# Designing an antibody Fv against a poly(A) polymerase

The target is poly(A) polymerase from Lachnospiraceae, possibly a single domain: MKLKKNINVQAFLETVKKCDGNVYFKTIEGDQLNLKSLLSQYILVSIIENRELIRNGIIEYSMEADAPMLAQFLE

The starting Fv, numbered sequentially along each chain: VH: QVQLQQSGPRLVRPSQTLSLTCAISGDSIDSDNVIWSWIRQSPSRGLEWLGRTFARYPGANDYAVSVKSRITVNPDTSRNQFTLQLNSVTPEDTALYYCARLYFEDPFGGSAYFDYWGQGTLVTVSS VL: QSALTQPASVSGSPGQSITISCTGTSSDVRYIEHINWYQQHPDKAPKVLLYEVSKRASGVSSRFSGSKSGNTASLTISGLQAEDQADYHCSSLALMLGEVFGGGTKLTVL

Folding the sequences together gives this model.
């Protein structure tokens, strides 16, 4: 699943903090950022303005129970 | 241990480019769990973060809004150093400039702090 | 301009305890609840004292302690010594804005 365009990144990362499972951002270059990690959040925020990296990246989550909260940010 | 050694000019004329270098020893610029940053200090603004670089993630650099149109931070992995360029300086850019390492103690914790700082470079912008 | 407010100065006598406050001026999420404290002696770079509100950095005396209540973090120095005379800076991580620093507090030991 991919991030929607023009999301509120702060709201997304706050929602990730409330998730019970892990939430990953995967780049086409093979990097996997666990967004429960503060360093990964810094990297995500710093790349969010790079349309190609964001457009080609995917969001994965480890727990189906987290899906309803994340749905508003995903397409 | 880790040491950050700064170099660069101490006097810059208005409208010129301020350029500083931070050389790293005892660590690698592409180490995990760290971010390399520039911070400046002045009596009127105190400590002010300017920008950061992620040597392992090209294009992920980020800068403070107040200087974003004029600043570039460049990693140089071959020399184990990173640079600051601040274009079109004015007397308001007069400050003590530091490079610093932001260390993330726990990959899943919220702990990050600047654990190593350069010695500081006082840059005066004056005619 | 700073999102973190500190008193400009505090003072104390040797052996006393003093407290330096650091108060957020905004409720936005750029304050991620992780307050750090840095000590800076004249002509020296800042040095981390506390991180994550109350954790002491390596080699930092147990005379330095930290706490947080509501939107205010506090640095307490007990058994004040002459060498504690320095500037003290609080900071918080603001992911969208980078590191945010308070204005700094000058501690004078009388």
């Amino acid at each position: 699943m991919k991030l929607k365009k023009n999301i509120n990144v702060q709201a997304f990362l706050e929602t990730v903090k409330k998730c019970d499972g892990n939430v990953y951002f995967k780049t086409i270059e093979g990097d996997q950022l666990n967004l429960k990690s503060l360093l990964s959040q810094y990297i995500l925020v710093s790349i969010i303005e790079n349309r190609e990296l964001i457009r080609n990246g995917i969001i994965e989550y480890s727990m189906e129970a987290d899906a309803p909260m994340l749905a508003q940010f995903l397409e | 241990q880790v040491q950050l050694q700064q170099s660069g000019p101490r006097l810059v004329r208005p409208s010129q480019t301020l350029s500083l270098t931070c050389a790293i020893s005892g660590d690698s610029i592409d180490s995990d769990n760290v971010i390399w940053s520039w911070i400046r200090q002045s009596p009127s603004r105190g400590l002010e973060w300017l920008g950061r670089t992620f040597a392992r993630y090209p294009g992920a650099n980020d800068y403070a809004v107040s200087v974003k149109s004029r600043i570039t931070v460049n990693p140089d992995t071959s020399r184990n150093q990173f640079t600051l360029q601040l274009n079109s300086v004015t007397p308001e850019d007069t400050a003590l400039y530091y490079c610093a390492r932001l260390y993330f103690e726990d990959p899943f914790g919220g702990s990050a702090y600047f654990d190593y700082w350069g010695q500081g470079t006082l840059v005066t912008v004056s005619s | 301009q700073s999102a973190l407010t500190q008193p400009a100065s505090v003072s104390g006598s040797p052996g006393q305890s003093i407290t330096i406050s650091c108060t957020g001026t905004s409720s936005d999420v750029r304050y991620i609840e992780h307050i750090n404290w840095y000590q800076q002696h004249p002509d020296k770079a800042p040095k981390v004292l506390l991180y994550e509100v109350s954790k002491r950095a390596s080699g930092v005396s147990s005379r330095f302690s930290g706490s947080k209540s509501g939107n205010t973090a506090s640095l307490t120095i007990s058994g004040l010594q002459a060498e504690d005379q320095a500037d003290y800076h609080c900071s918080s991580l603001a992911l969208m804005l980078g590191e945010v620093f308070g204005g700094g507090t000058k501690l004078t030991v009388l």

All structures and outcomes here come from computation, not experiment.

## Design 1

The starting Fv is our first reference. What happens if we change light-chain valine 29 to tyrosine, glutamate 33 to tryptophan and leucine 93 to phenylalanine?

Result: The set is predicted to be neutral, so the reference stays. Trp33 in CDR-L1 gains packing against target Leu13, Leu38 and Gln41, and Phe93 in CDR-L3 firms up marginal contacts with target Leu38 and Tyr42. Light-chain Met96 loses its packing, which may offset these gains.

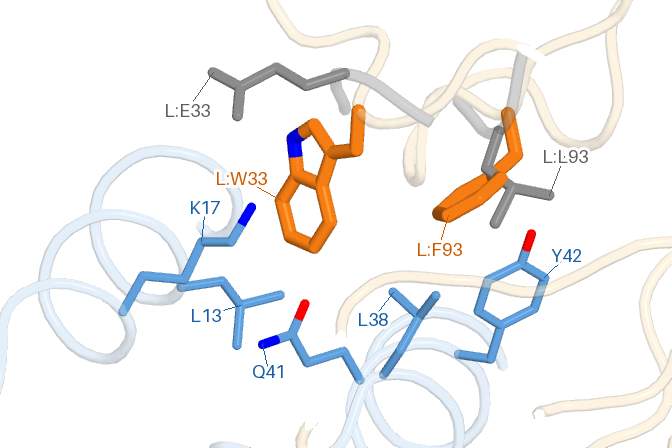
Light-chain glutamate 33 to tryptophan and leucine 93 to phenylalanine (old gray, new orange), with target Leu13, Leu38, Gln41 and Tyr42 in blue. The close-ups each come from a single predicted structure, whose polar contacts are dashed; a bond that most other predictions lack is treated as absent in the text.

## Design 2

What about heavy-chain phenylalanine 54 to asparagine, leucine 102 to phenylalanine and alanine 112 to aspartate?

Result: The modelled interface deteriorates, and we keep the reference. There, Phe54 in CDR-H2 lies against target Tyr42, Ile43 and Ser46, a largely hydrophobic patch that asparagine would probably cover poorly. The variant cannot be placed reliably, so the cause remains uncertain.

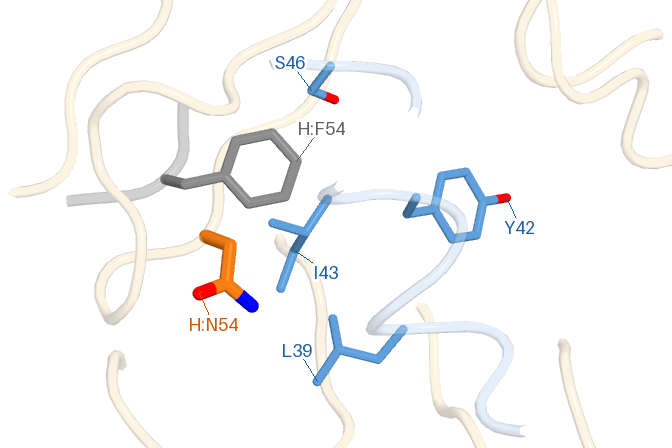
Heavy-chain phenylalanine 54 to asparagine, with target Leu39, Tyr42, Ile43 and Ser46.

## Design 3

How do heavy-chain asparagine 33 to leucine and phenylalanine 108 to aspartate fare alongside light-chain leucine 95 to tyrosine?

Result: They are predicted to be neutral and are dropped. In CDR-H3, Asp108 gives up the ring's packing against target Asn34 and Ser37. In CDR-L3, Tyr95 trades target Gln41, Tyr42 and Val45 for contact with Gln10 and a hydrogen bond to Glu14, perhaps an even exchange.

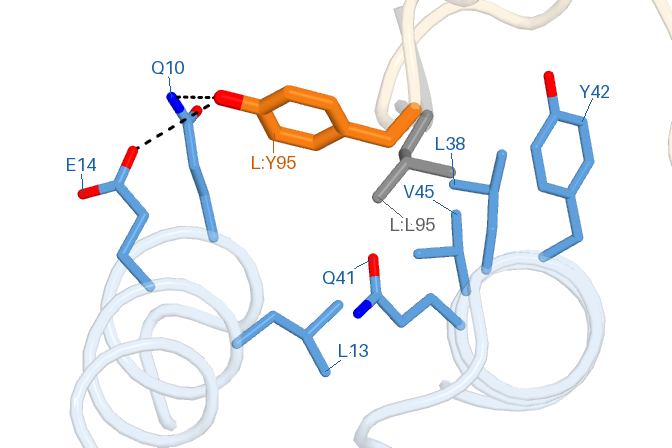
Light-chain leucine 95 to tyrosine, with target Gln10, Glu14 and Tyr42.

## Design 4

What follows from heavy-chain alanine 60 to isoleucine with light-chain methionine 96 to asparagine?

Result: The modelled interface holds level, and the reference stands. Heavy-chain Ile60 meets target Ile47 just as alanine does, so its bulk finds no new partner. Light-chain Asn96 only grazes target Gln10 and Val45, where methionine packs.

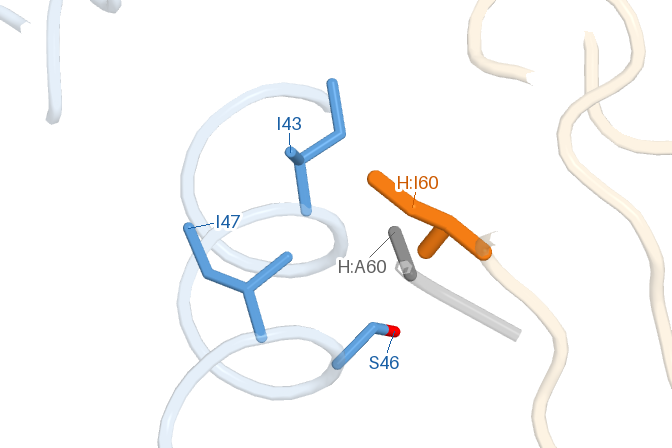
Heavy-chain alanine 60 to isoleucine, with target Ile43, Ser46 and Ile47.

## Design 5

What would you expect from heavy-chain phenylalanine 54 to tryptophan and alanine 112 to aspartate, plus light-chain alanine 94 to isoleucine?

Result: The combination is predicted to be deleterious and is discarded. No dependable binding geometry emerges. Like design 2, it replaces heavy-chain Phe54 and puts a charge at position 112 in CDR-H3. Either could be responsible, since neither is tested alone.

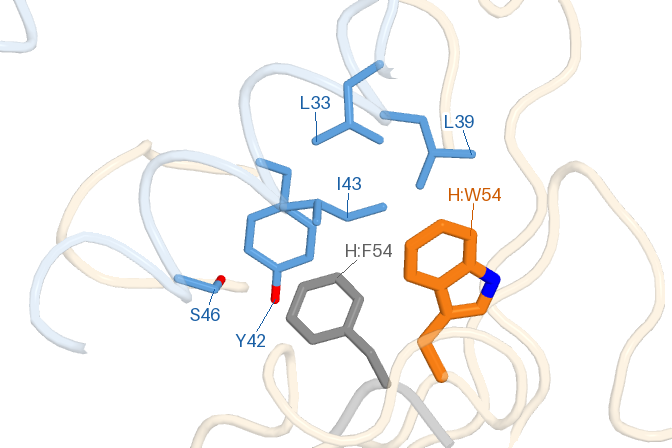
Heavy-chain phenylalanine 54 to tryptophan, with target Leu39, Tyr42 and Ile43.

## Design 6

Where do heavy-chain tyrosine 57 to phenylalanine and phenylalanine 104 to leucine, with light-chain methionine 96 to aspartate, take us?

Result: The prediction is neutral, leaving the reference in place. Phe57 in CDR-H2 keeps target Asp31 and Ile43 and adds Leu33. Leu104 in CDR-H3 still covers target Leu38, Leu39 and Tyr42, suggesting that this patch accepts a hydrophobic side chain without a ring. Light-chain Asp96 makes only faint contact.

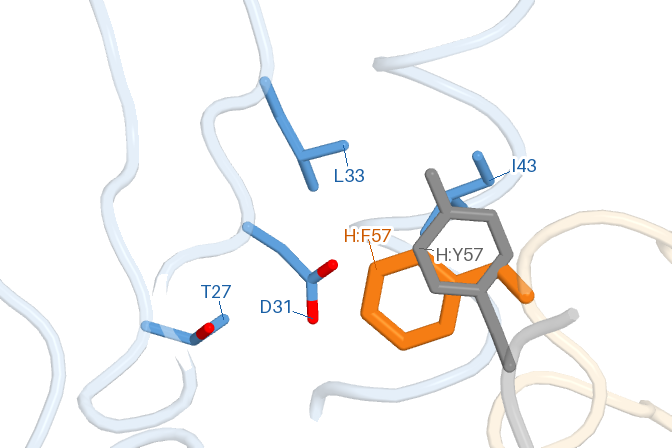
Heavy-chain tyrosine 57 to phenylalanine, with target Asp31, Leu33 and Ile43.

## Design 7

What comes of heavy-chain alanine 60 to tyrosine and phenylalanine 108 to tryptophan, with light-chain leucine 95 to valine?

Result: The modelled interface is about as good as the reference, which stays. Heavy-chain Tyr60 hydrogen-bonds to target Asp31 and reaches Ile43 and Leu53, while light-chain Val95 retains leucine's partners. Looser contact from heavy-chain Trp108 and possible repulsion between light-chain Glu33 and target Glu14 may cancel the gain.

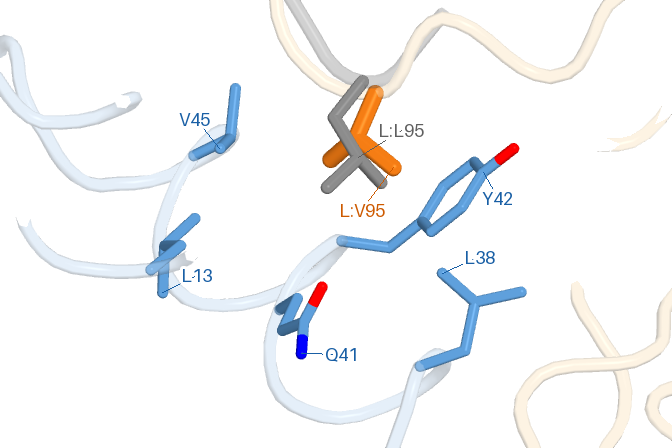
Light-chain leucine 95 to valine, with target Gln41, Tyr42 and Val45.

## Design 8

How does the Fv respond to heavy-chain phenylalanine 104 to valine and glycine 109 to arginine, plus light-chain valine 29 to asparagine?

Result: The modelled interface deteriorates sharply, and nothing is kept. With no trustworthy complex, we can only infer why. Valine may be too short to cover target Leu38, Leu39 and Tyr42 as phenylalanine and leucine do, or losing glycine may distort CDR-H3.

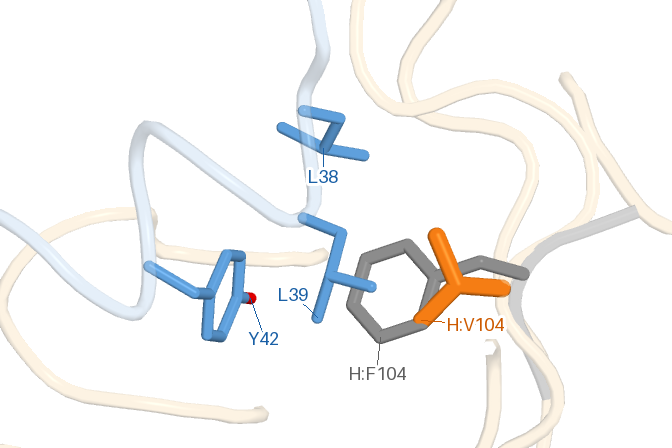
Heavy-chain phenylalanine 104 to valine, overlaid on the reference pose, with target Leu38, Leu39 and Tyr42.

## Design 9

What about heavy-chain isoleucine 35 to methionine, glycine 59 to isoleucine and proline 107 to glutamine?

Result: The modelled interface improves, and this becomes the reference. Met35 in CDR-H1 keeps target Leu39 and Tyr42, while Ile59 in CDR-H2 and Gln107 in CDR-H3 merely brush the target. Elsewhere, heavy-chain Ala60 gains target Ile43 and light-chain Met96 gains target Val9, but other packing disappears. The contacts offer no clear explanation.

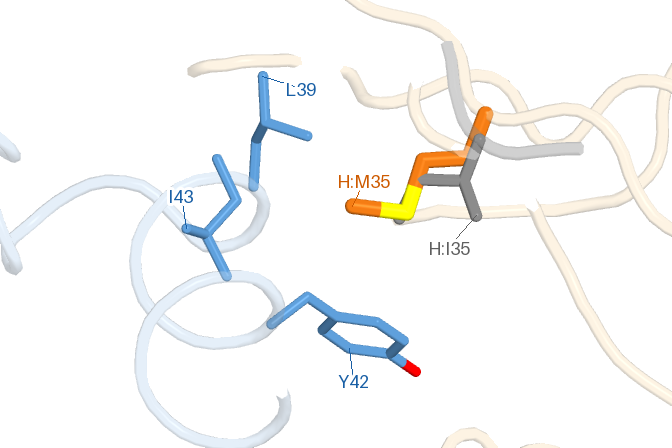
Heavy-chain isoleucine 35 to methionine, with target Leu39, Tyr42 and Ile43.

## Design 10

What happens with heavy-chain methionine 35 to isoleucine, isoleucine 59 to phenylalanine and alanine 112 to proline?

Result: Together they are predicted to be beneficial, and all carry forward. Heavy-chain Phe59 packs against target Thr27, Asp31, Ile47 and Leu53, its ring apparently spanning a surface that isoleucine hardly reaches. In CDR-H3, Pro112 meets target Tyr42, and Gln107 forms a backbone-to-backbone hydrogen bond with target Leu38, perhaps because proline steadies the loop. The restored heavy-chain Ile35 keeps methionine's partners.

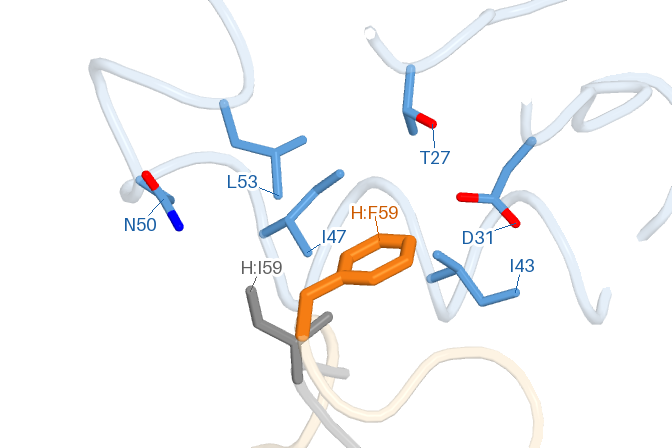
Heavy-chain isoleucine 59 to phenylalanine, with target Thr27, Asp31, Ile47 and Leu53.

## Design 11

How do heavy-chain glycine 110 to methionine and light-chain glutamate 99 to lysine fare?

Result: The pair is predicted to be strongly deleterious, so the reference stands. Both positions only skim the target, before and after. Yet heavy-chain Gln107 loses its hydrogen bond to target Leu38, and heavy-chain Phe54 and Phe108 lose target Tyr42 and Lys36 respectively. The harm looks indirect, possibly through altered loop shape or the charge reversal.

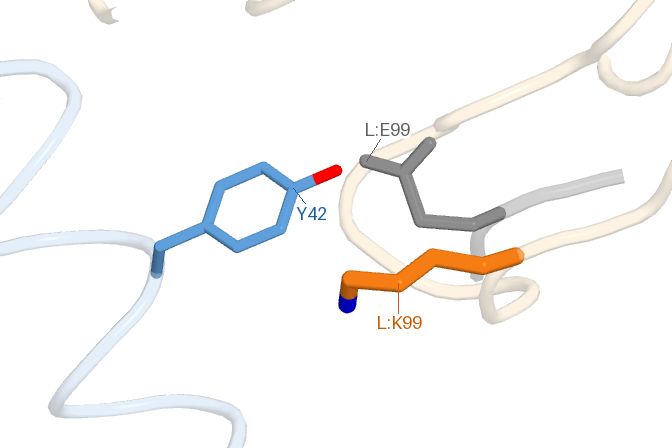
Light-chain glutamate 99 to lysine, with target Tyr42.

## Design 12

What would you expect from light-chain leucine 93 to isoleucine and alanine 94 to proline, both in CDR-L3?

Result: The modelled interface improves, giving a new reference. Light-chain Ile93 preserves the backbone hydrogen bond to target Tyr42 and adds packing against it, although heavy-chain Ile35 loses that tyrosine. Light-chain Pro94 touches it only lightly. Both new residues restrict backbone motion, so they may hold the loop in a suitable shape.

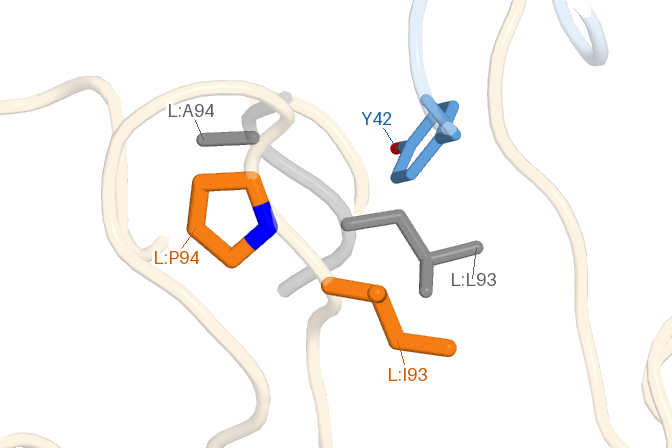
Light-chain leucine 93 to isoleucine and alanine 94 to proline, with target Tyr42.

## Design 13

What follows from heavy-chain tyrosine 57 to methionine, glutamine 107 to threonine and serine 111 to glycine?

Result: These substitutions are predicted to be neutral and are not adopted. Heavy-chain Met57 keeps target Leu33 but loses Ile43, and heavy-chain Thr107 lacks the bond to target Leu38. A new backbone hydrogen bond between light-chain Leu95 and target Tyr42 may compensate.

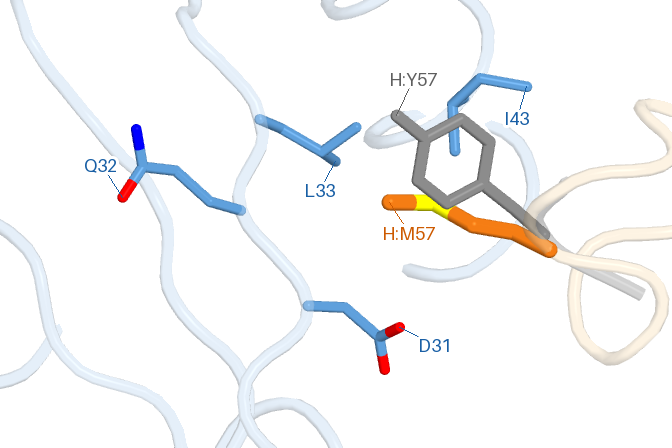
Heavy-chain tyrosine 57 to methionine, with target Asp31, Leu33 and Ile43.

## Design 14

Where do heavy-chain tyrosine 57 to isoleucine, phenylalanine 104 to tyrosine and phenylalanine 108 to tyrosine lead?

Result: The modelled interface deteriorates markedly, and we keep the reference. Heavy-chain Tyr104 no longer packs against target Tyr42, which also loses its hydrogen bond with light-chain Ile93. The added hydroxyl may fit this hydrophobic patch poorly. However, heavy-chain Ile57 also draws back from target Leu33 and Ile43, so the cause may be shared. Heavy-chain Tyr108 retains phenylalanine's contacts.

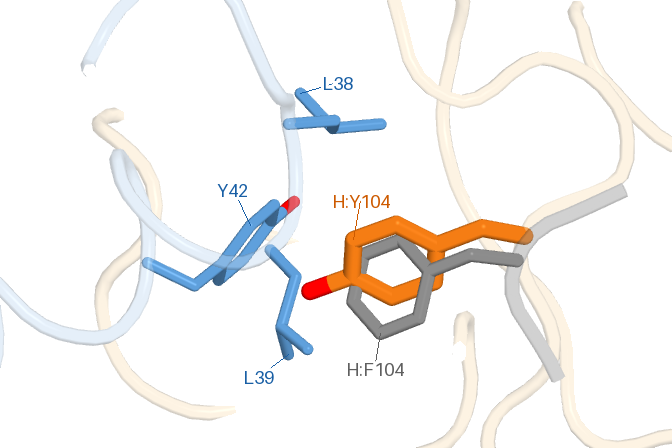
Heavy-chain phenylalanine 104 to tyrosine, with target Leu38, Leu39 and Tyr42.

## Design 15

What comes of light-chain arginine 30 to glutamate and leucine 95 to valine?

Result: The predicted effect is neutral, and the reference remains. Glu30 in CDR-L1 loses arginine's hydrogen bond to target Gln10, which therefore seems dispensable. Light-chain Val95 again covers target Gln41, Tyr42 and Val45.

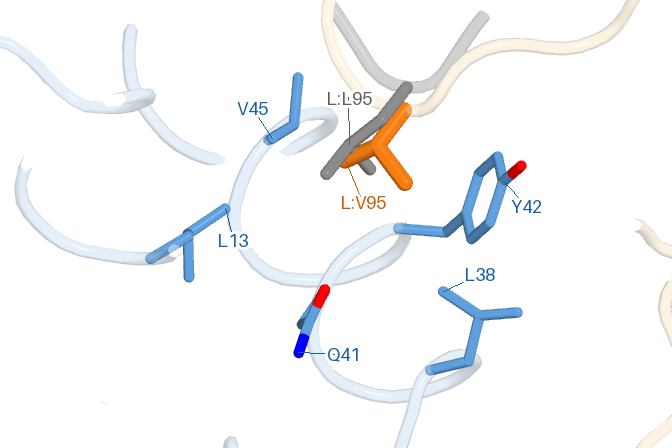
Light-chain leucine 95 to valine, with target Leu38, Gln41, Tyr42 and Val45.

## Design 16

How does the Fv respond to heavy-chain tyrosine 57 to proline, phenylalanine 108 to asparagine and glycine 109 to glutamate?

Result: The set is predicted to be highly deleterious and is discarded. None of the new residues holds a stable contact, so these positions give up packing against target Leu33, Ile43, Lys36 and Ser37. The Fv shifts, and heavy-chain Arg52 loses its hydrogen bond to target Ser46. Adding proline and removing glycine may reshape CDR-H2 and CDR-H3 at once.

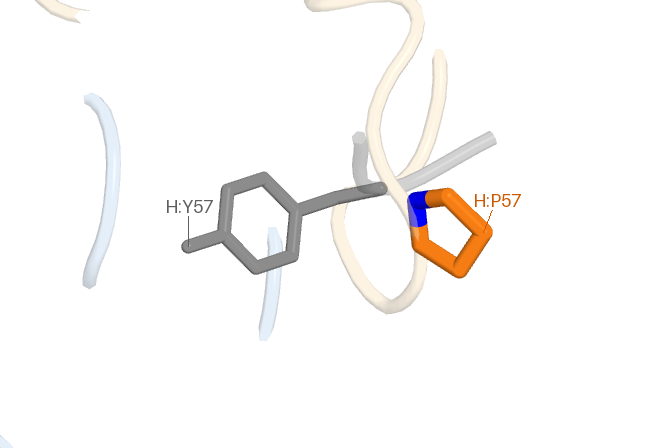
Heavy-chain tyrosine 57 to proline, with the reference overlaid on the new pose and no target residue near enough to draw.

## What the target wants

Design 12 is the best overall, with a modelled interface far better than the starting one: VH: QVQLQQSGPRLVRPSQTLSLTCAISGDSIDSDNVIWSWIRQSPSRGLEWLGRTFARYPFANDYAVSVKSRITVNPDTSRNQFTLQLNSVTPEDTALYYCARLYFEDQFGGSPYFDYWGQGTLVTVSS VL: QSALTQPASVSGSPGQSITISCTGTSSDVRYIEHINWYQQHPDKAPKVLLYEVSKRASGVSSRFSGSKSGNTASLTISGLQAEDQADYHCSSIPLMLGEVFGGGTKLTVL

It carries heavy-chain Phe59, Gln107 and Pro112 and light-chain Ile93 and Pro94, and its complex is predicted with confidence.

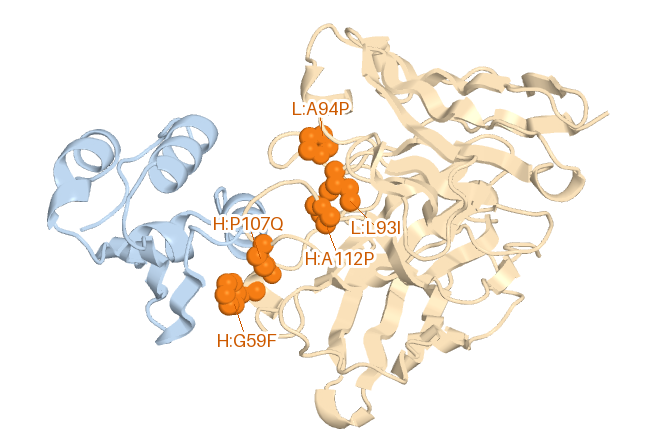
The final complex, with the target pale blue, the binder pale orange and side chains that differ from the start as orange spheres.

The predictions favor hydrophobic cover along the target helix from Leu38 to Ile47, centred on Tyr42. Heavy-chain Phe54, Phe104 and Pro112 and light-chain Ile93 and Leu95 surround that tyrosine, while heavy-chain Tyr57 and Phe59 extend aromatic packing to target Leu33 and Leu53. Hydrogen bonds from heavy-chain Arg52, heavy-chain Gln107 and light-chain Ile93 reach target Ser46, Leu38 and Tyr42 respectively.

There is some latitude: neutral designs include phenylalanine or methionine at heavy-chain 57, leucine at heavy-chain 104, valine at light-chain 95 and polar residues at light-chain 96. Extra contacts alone do not ensure a better prediction.

On the heavy chain, the predictions disfavor designs with valine or tyrosine at 104, isoleucine or proline at 57, Asp112 combined with loss of Phe54, or larger residues replacing Gly109 or Gly110, the last tested alongside light-chain Lys99. Every substitution comes in a group, so each of these preferences remains an inference.